# A minibinder against a Streptomyces MarR family regulator

Target, a winged helix-turn-helix transcriptional regulator: MGESIDRLAAADGVQLLGHLSRVVHVMQNRTRPVFAAASGLEGPEFELLLRLWQQPGHTAQAAPLGEAIGLTSSGTTRLVARVLAKGLISREPDPCDGRAFLLRHTPLGEQKLHAALEAHTAQLRELLDETVPPALLKRLIGDLARFDAAL

Starting binder, 70 residues: SPFFNSSLGKGLGLFFALQDALELYERARNSKDPAERREALEKLKERAEDSPPEQAAVYEAFIRLHEANQ

Predicted starting complex, target first:
């Protein structure tokens, strides 16, 4: 039998998984109503706008953007079409590749992204200010980033 | 922007997929408008089809939960 149930249940990995799962669940619940209400964006639309902002020059071709989000090819095409139709992005010829188009936020798309991020971070800040000293939070972020990088 | 890291972006993507799925599931179950309930269920199915396996599994779980409660 090796180790006892008590020792296995208290293992560092089990403890870490339990705490991370609980914390993420609380964050999910605290941000859900505010995210949707503040922006009118559905989750995939928000992620497309955010990831596009994160690209160099805030532009990208559709296929690389879809890959960065983790969408299928058909999912990428459908999402890009929907976001274009909603006037959240525009498409222009790529000056470096005459056969391709670059996506870019419209002013409305930027406004919606900003509203979503503002609401999301405000809810997270409110939660964290109640529960975690700033220095501890900064250390935790650093440790989690190192753990993430090792995976 | 603190979100330019692709690893961080992937983590946030999974977080927002769960939020999207939960919102759609609650709408499919609880909206007072039958057309809105049907539309939400169709969006769940569309998102599952459009998503890579990890995210698709989230949407598929809520589709199965909805079917079990019929």
């Amino acid at each position: 039998m090796g180790e006892s149930i008590d020792r296995l249940a208290a293992a560092d990995g089990v403890q870490l998984l339990g705490h991370l799962s609980r914390v993420v669940h609380v964050m999910q619940n605290r941000t859900r109503p505010v995210f949707a209400a503040a922006s009118g964006l559905e989750g995939p639309e928000f992620e497309l706008l955010l990831r596009l902002w994160q690209q160099p020059g805030h532009t990208a071709q559709a296929a690389p953007l879809g890959e960065a989000i983790g969408l299928t090819s058909s999912g990428t095409t459908r999402l890009v079409a929907r976001v274009l139709a909603k006037g959240l992005i525009s498409r222009e010829p790529d000056p470096c590749d005459g056969r391709a188009f670059l996506l870019r936020h419209t002013p409305l798309g930027e406004q919606k992204l900003h509203a979503a991020l503002e609401a999301h971070t405000a809810q997270l800040r409110e939660l964290l200010d109640e529960t975690v000293p700033p220095a501890l939070l900064k250390r935790l972020i650093g440790d989690l980033a190192r753990f993430d990088a090792a995976l | 922007s603190p979100f330019f890291n692709s690893s961080l972006g992937k983590g946030l993507g999974l977080f927002f997929a769960l939020q999207d799925a939960l919102e759609l599931y609650e709408r499919a179950r609880n909206s007072k408008d039958p057309a809105e309930r049907r539309e939400a269920l169709e969006k769940l199915k569309e998102r599952a089809e459009d998503s890579p396996p990890e995210q698709a599994a989230v949407y598929e779980a809520f589709i199965r939960l909805h079917e079990a409660n019929q």

The binder's first helix lies across target Gln28, Arg32, Phe46 and His120. Its second helix faces target Glu42 and Arg78 and leads into a loop beside the target's Gly70 to Thr72 loop. All structures and effects on binding here are computed rather than measured, and may be mistaken.

Each variant is compared with the parent sequence, the best design up to that point. Substitutions always refer to the binder.

## The first helix and its surroundings

The variant with Phe15Trp, Asp20Leu, Glu23Gln and Glu26Val underperforms in silico. In the parent, Phe15 packs against target Val24, Met27 and Gln28, Asp20 rests on target Gly43 and Pro44, and Glu26 pairs with target Arg32, which Glu23 grazes. Removing three acids while enlarging a ring could cost both charge pairing and fit, but the variant has no reliable pose to check this against.

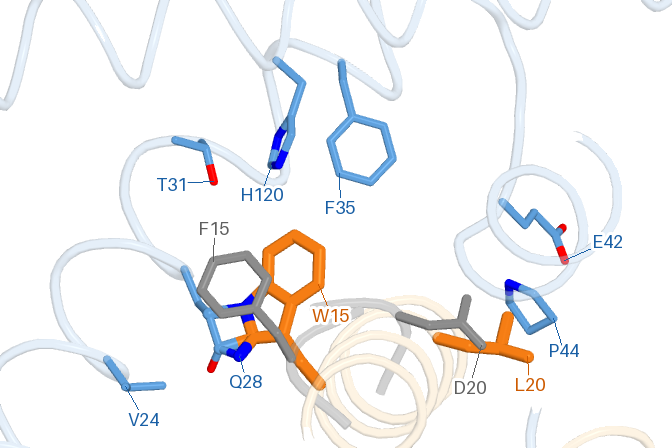
Phe15Trp and Asp20Leu near target Val24, Gln28 and Pro44, with old side chains gray, new ones orange and target residues blue. The close-ups each come from a single predicted structure, whose polar contacts are dashed; the text follows the consensus of the predictions, so the two can differ.

With Gln19Asp alone, the modelled interaction gets weaker. Gln19 hydrogen-bonds to target Thr31 and the backbone of target Gln28. The new contacts are uncertain, but aspartate is shorter and cannot donate a side-chain hydrogen bond, which may explain the loss.

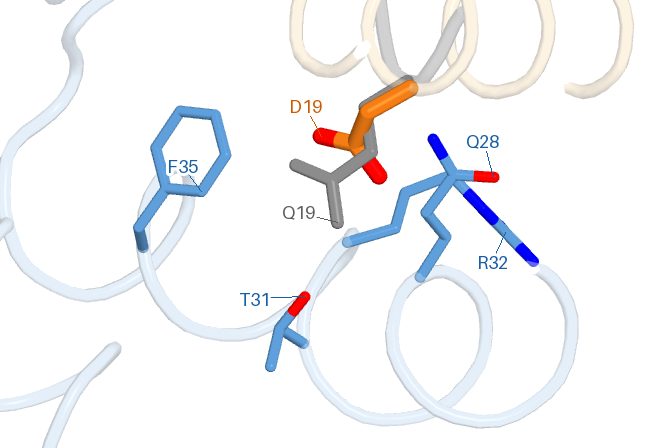
Gln19Asp with target Gln28, Thr31 and Arg32.

Combining Phe4Leu, Phe16Ala, Glu46Asp and Glu49Ile is predicted to make binding worse. Originally, Phe4 touches target Gln54, Phe16 packs against target Phe46 and His120, and Glu46 forms a salt bridge with target Arg78, while Glu49 is peripheral. Losing the Phe16 ring is a plausible cause, though the variant cannot be placed with confidence.

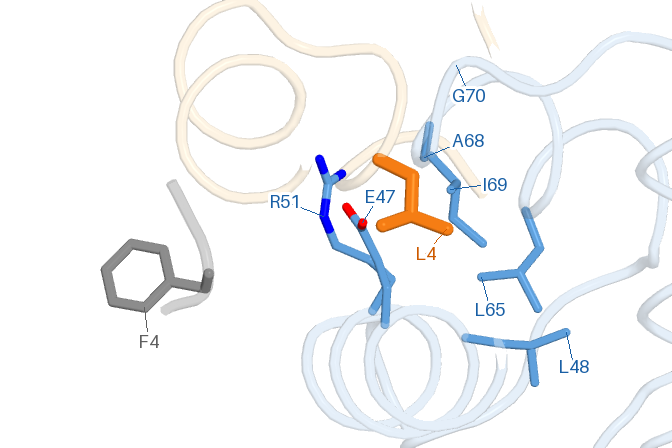
Phe4Leu, laid onto the earlier design's pose, near target Arg51, Leu65 and Ala68.

The set Phe3Ile, Phe16Trp, Arg47Leu and Glu49Asp scores below the parent. It alters Phe3's contact with target Gln54, puts a larger ring at position 16 and removes the charge that pairs Arg47 with target Glu42. With no dependable pose, these effects cannot be separated.

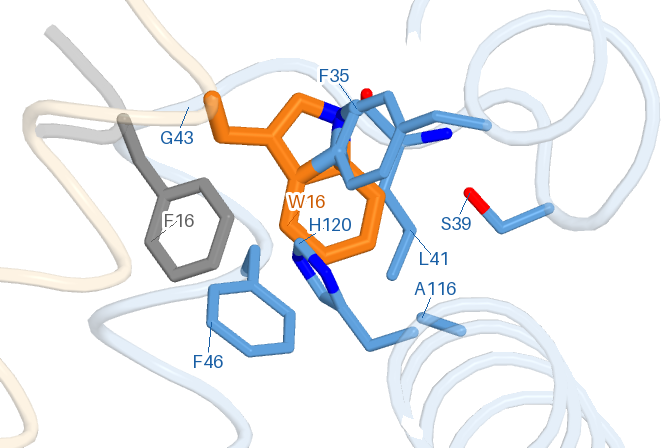
Phe16Trp with target Phe35, Phe46 and His120.

Phe15Tyr scores about level with the parent and is not kept. Tyrosine preserves the ring that lies against target Val24, Met27 and Gln28, but where its hydroxyl sits is unresolved.

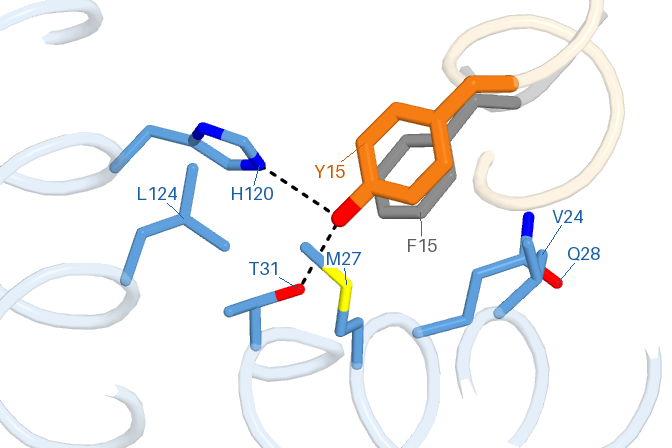
Phe15Tyr with target Val24, Met27, Gln28 and His120.

Together, Ser1Val, Leu8Met, Gln19Asn and Leu22Met are expected to hurt. Of the replaced residues, only Gln19 makes substantial target contact. Asparagine keeps the amide but shortens its reach, so length may matter here, although no trustworthy model of the complex supports that reading.

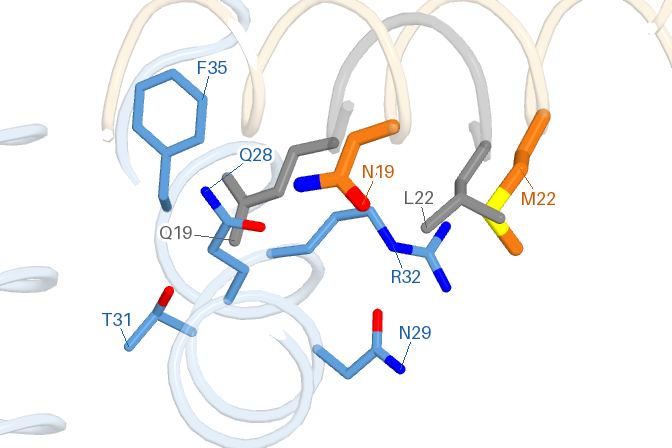
Gln19Asn and Leu22Met near target Gln28, Thr31 and Arg32.

Glu23Leu is predicted to bind worse. Glu23 only brushes target Arg32 and Ala36, and the leucine's position is uncertain. Losing an acid near an arginine may be the cost.

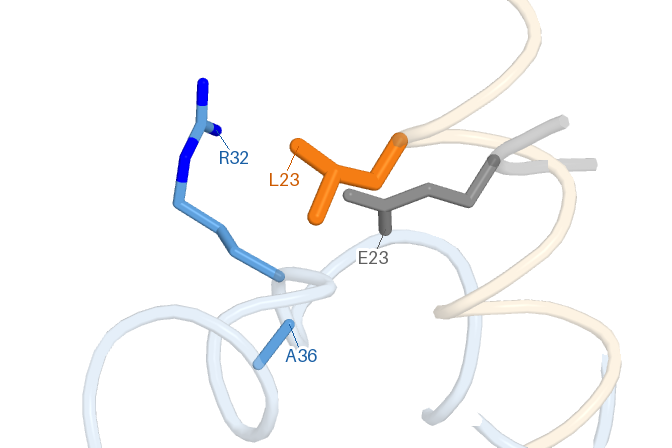
Glu23Leu with target Arg32 and Ala36.

## The third helix and the face toward target Glu47

His66Phe underperforms in silico. His66, in the binder's third helix, has no lasting contact with the target and the variant's pose is unclear, so contacts do not explain the result.

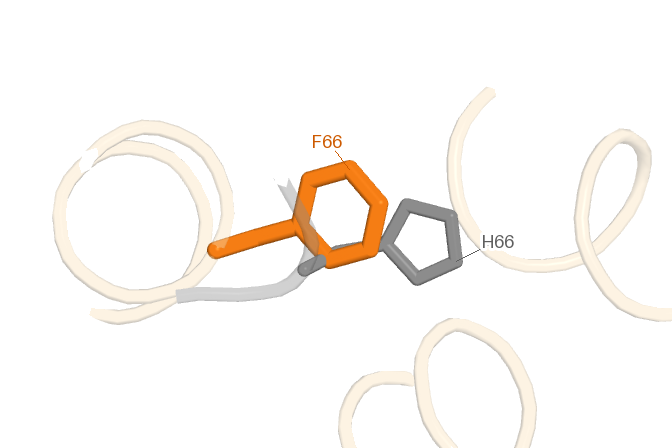
His66Phe, with no target residue close enough to be drawn.

The modelled interaction weakens with Gly13His. Gly13, in the first helix, just reaches target Glu47. An imidazole may crowd a spot that had no side chain, though the prediction settles on no clear arrangement.

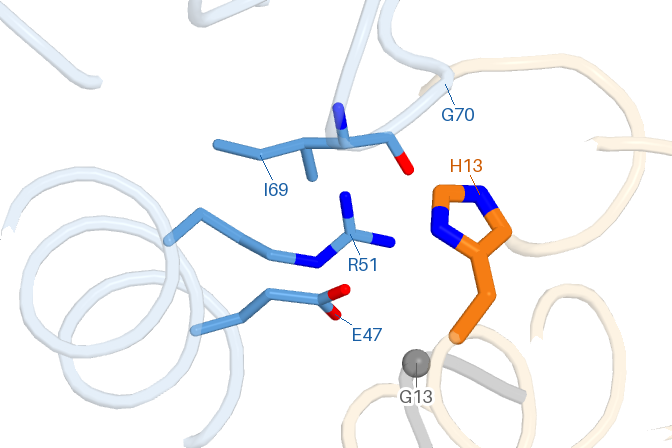
Gly13His, laid onto the earlier design's pose, near target Glu47, Arg51 and Ile69.

A variant carrying Phe16Tyr, Glu23Asp, Glu46Met and Ser51Glu scores below the parent. It adds a hydroxyl to the ring beside target Phe46 and removes the acid paired with target Arg78, while positions 23 and 51 had only light contacts. Either main change could matter, and the pose is too uncertain to choose between them.

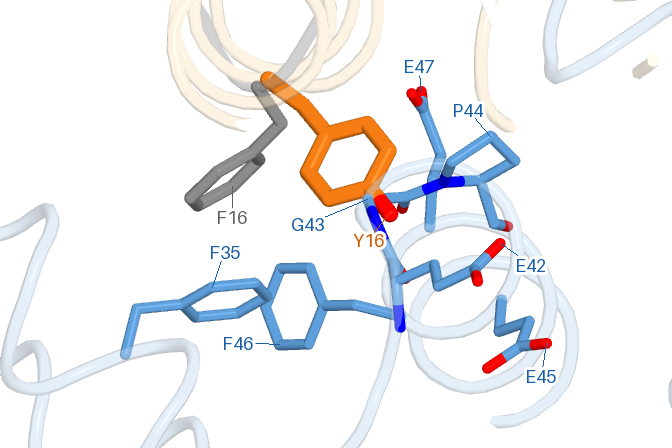
Phe16Tyr, laid onto the earlier design's pose, near target Phe35, Phe46 and Glu47.

## The second helix and its adjoining loop

Glu46Ser is expected to hurt. In this parent, Glu46 packs against target Arg78 and forms a salt bridge with it. Serine has neither the reach nor the charge for that, a likely explanation even without a firm pose.

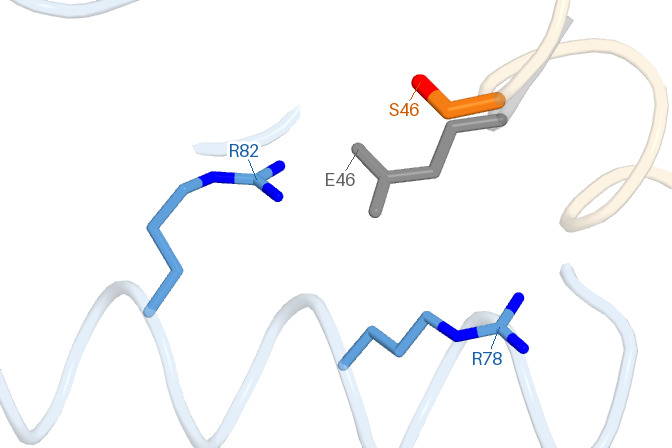
Glu46Ser with target Arg78 and Arg82.

Pro52Arg is predicted to bind far better and becomes the parent sequence. Pro52 rested only on target Gly70. Arg52 packs along target Glu67, Gly70, Leu71 and Thr72, makes a backbone-to-backbone hydrogen bond with Gly70 and bonds to the backbone of Leu71. Proline lacks a backbone NH, so replacing it probably lets the two loops pair, with the long side chain adding coverage.

Elsewhere, binder Gln55 gains a hydrogen bond to the backbone of target Ile69, Phe16 packs against target Glu47, and Glu23 against target Arg32.

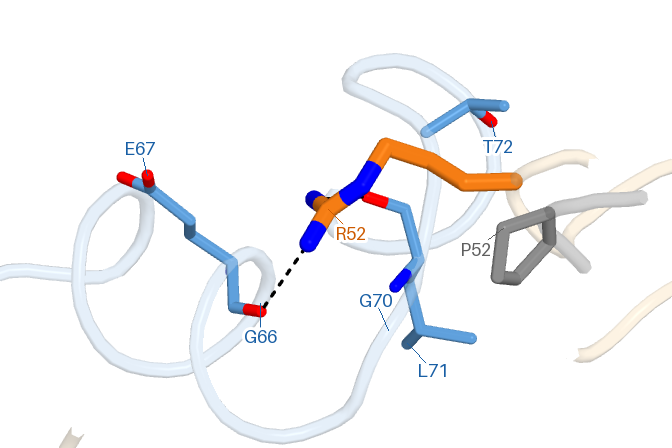
Pro52Arg with target Glu67, Gly70, Leu71 and Thr72.

## The N-terminal segment and first helix

With Phe4Leu, Gly9Ser, Phe15Tyr and Leu18His, the design outperforms the parent in silico, and all four are carried forward. Leu4 keeps the contact that Phe4 has in this parent with target Gln55, and adds target Pro64 and Ala68. Ser9 retains a backbone hydrogen bond to target Arg51 and adds one through its hydroxyl. Tyr15 trades the contacts with target Val24, Met27 and Gln28 for packing and a hydrogen bond with target His120. His18 lies against target Gln28, as leucine did.

Meanwhile, Phe16 leaves target His120 and gains target Leu50, Glu23 shifts from target Arg32 to Pro33, and Gln19 stops packing on Arg32. The new hydrogen bonds may contribute, but no single substitution can take the credit, and Phe15Tyr alone was neutral in the starting binder.

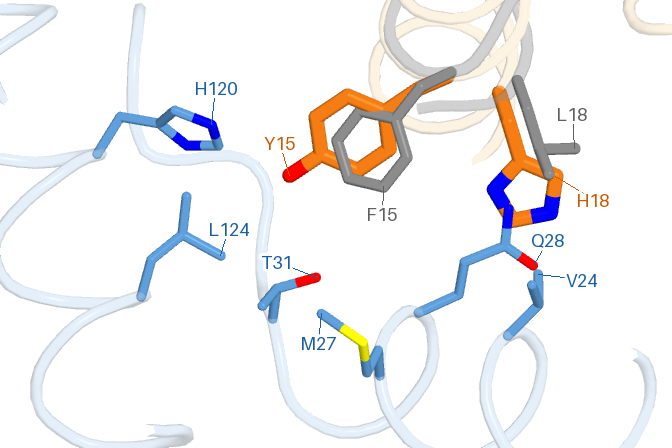
Phe15Tyr and Leu18His near target Val24, Gln28 and His120.

## The edges of the interface and the loop contact

Glu46Met leaves the modelled interaction about the same and is not adopted. In the current parent, Glu46 has no salt bridge and merely skims target Arg82. Methionine makes a similarly faint contact with target Arg78.

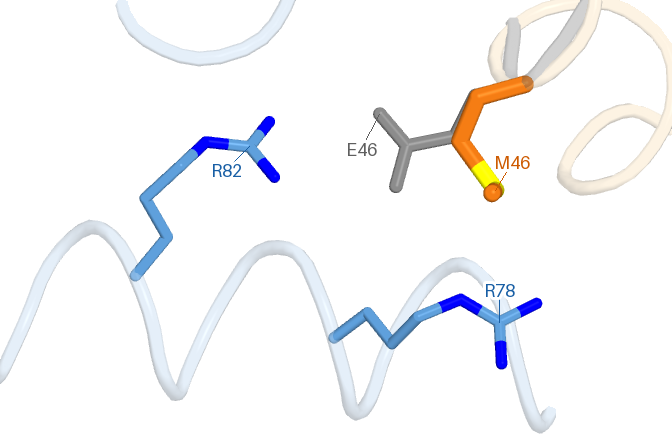
Glu46Met with target Arg78 and Arg82.

Glu46Ala also scores about even, so the glutamate stays. Alanine makes no steady target contact. Set beside the earlier serine result, this suggests that the acid matters only when it is positioned to pair with target Arg78.

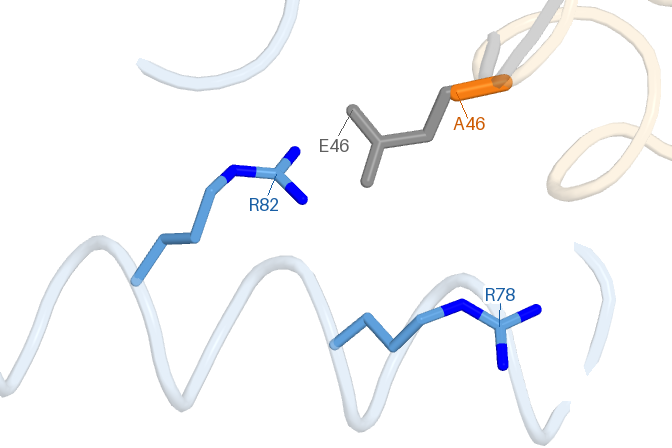
Glu46Ala with target Arg78 and Arg82.

The combination of Ser7Tyr, Leu8Lys, Gln19Trp and Arg52His scores far below the parent. Tyr7 gives up serine's hydrogen bond to target Asp148 and bonds through its backbone to target Arg51. Lys8 brings a positive charge near that arginine, and Ser9 loses its bonds to it. Phe16 loses target Leu50, while Trp19 packs against target Arg32. His52 keeps the hydrogen bonds and packing of Arg52, so disruption around the start of the first helix seems the likelier cause.

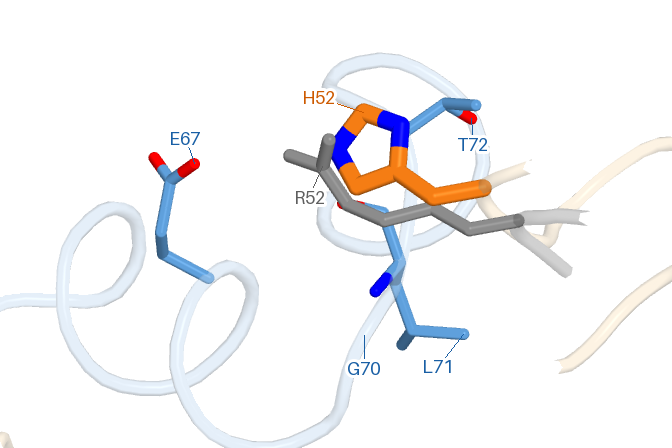
Arg52His with target Glu67, Gly70, Leu71 and Thr72.

Leu4Gln is predicted to bind about as well as the parent, which keeps its leucine. Glutamine loses the packing on target Pro64 and Ala68 and hardly reaches target Gln55, while Glu46 picks up contact with target Arg78. The leucine's packing appears dispensable.

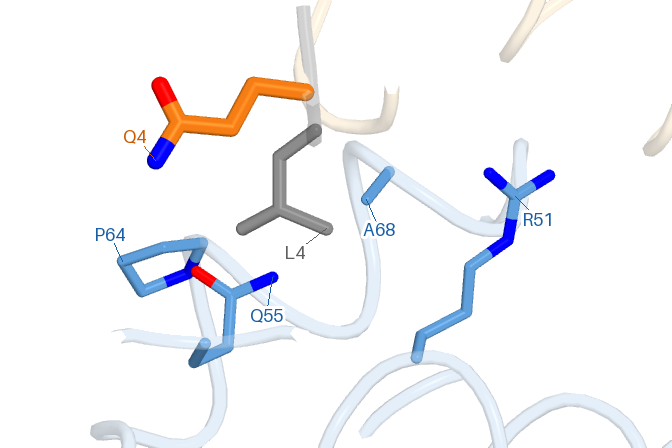
Leu4Gln with target Gln55, Pro64 and Ala68.

With Gln19Ile, Arg47Met, Glu49Tyr and Asp50Ser, the modelled interaction gets far weaker. Met47 still packs against target Pro44 but loses the salt bridge to target Glu42. Ser50 keeps the backbone bonds to target Thr72, yet loses packing on target Gly75 and swaps the salt bridge with target Arg78 for a hydrogen bond. Ile19 gains packing on target Gln28 and Arg32, and Tyr49 stays peripheral. The lost charge pairs are the most plausible cause, though neither is tested alone.

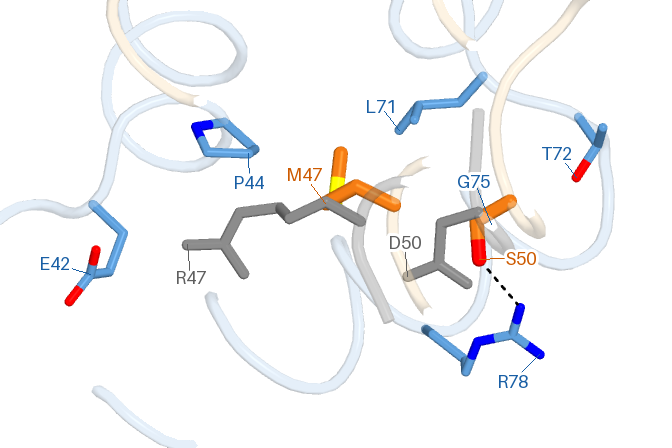
Asp50Ser and Arg47Met near target Glu42, Pro44, Thr72 and Arg78.

## What the target favors

The best design carries Phe4Leu, Gly9Ser, Phe15Tyr, Leu18His and Pro52Arg. It has a confidently modelled interface and is predicted to bind far better than the starting binder.

Final binder: SPFLNSSLSKGLGLYFAHQDALELYERARNSKDPAERREALEKLKERAEDSRPEQAAVYEAFIRLHEANQ

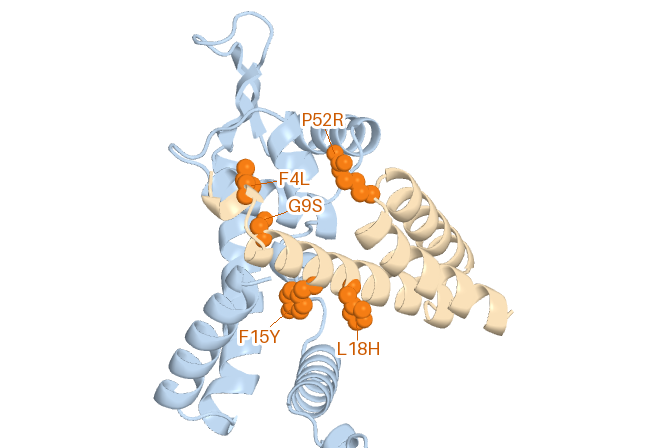
The final complex, with the target pale blue, the binder pale orange and side chains that differ from the start as orange spheres.

Most clearly, the predictions favor a residue at binder position 52 that can hydrogen-bond with the target's Gly70 to Thr72 loop, with arginine well ahead of proline. They also favor opposite charges along the second helix: Lys43 and Arg47 against target Glu42, and Asp50 against target Arg78.

On the first helix, the favored arrangement has small hydroxyl side chains at positions 7 and 9 for target Asp148 and Arg51, tyrosine at 15 for target His120, and phenylalanine at 16 against target Phe35, Phe46, Glu47 and Leu50. These preferences rest largely on grouped substitutions and are less certain.

Positions 4 and 46 tolerate change in the final design. The predictions argue against stripping the paired charges or adding bulk at position 7 and, in the starting binder, against histidine at 13, a shorter side chain at 19, leucine at 23 and phenylalanine at 66.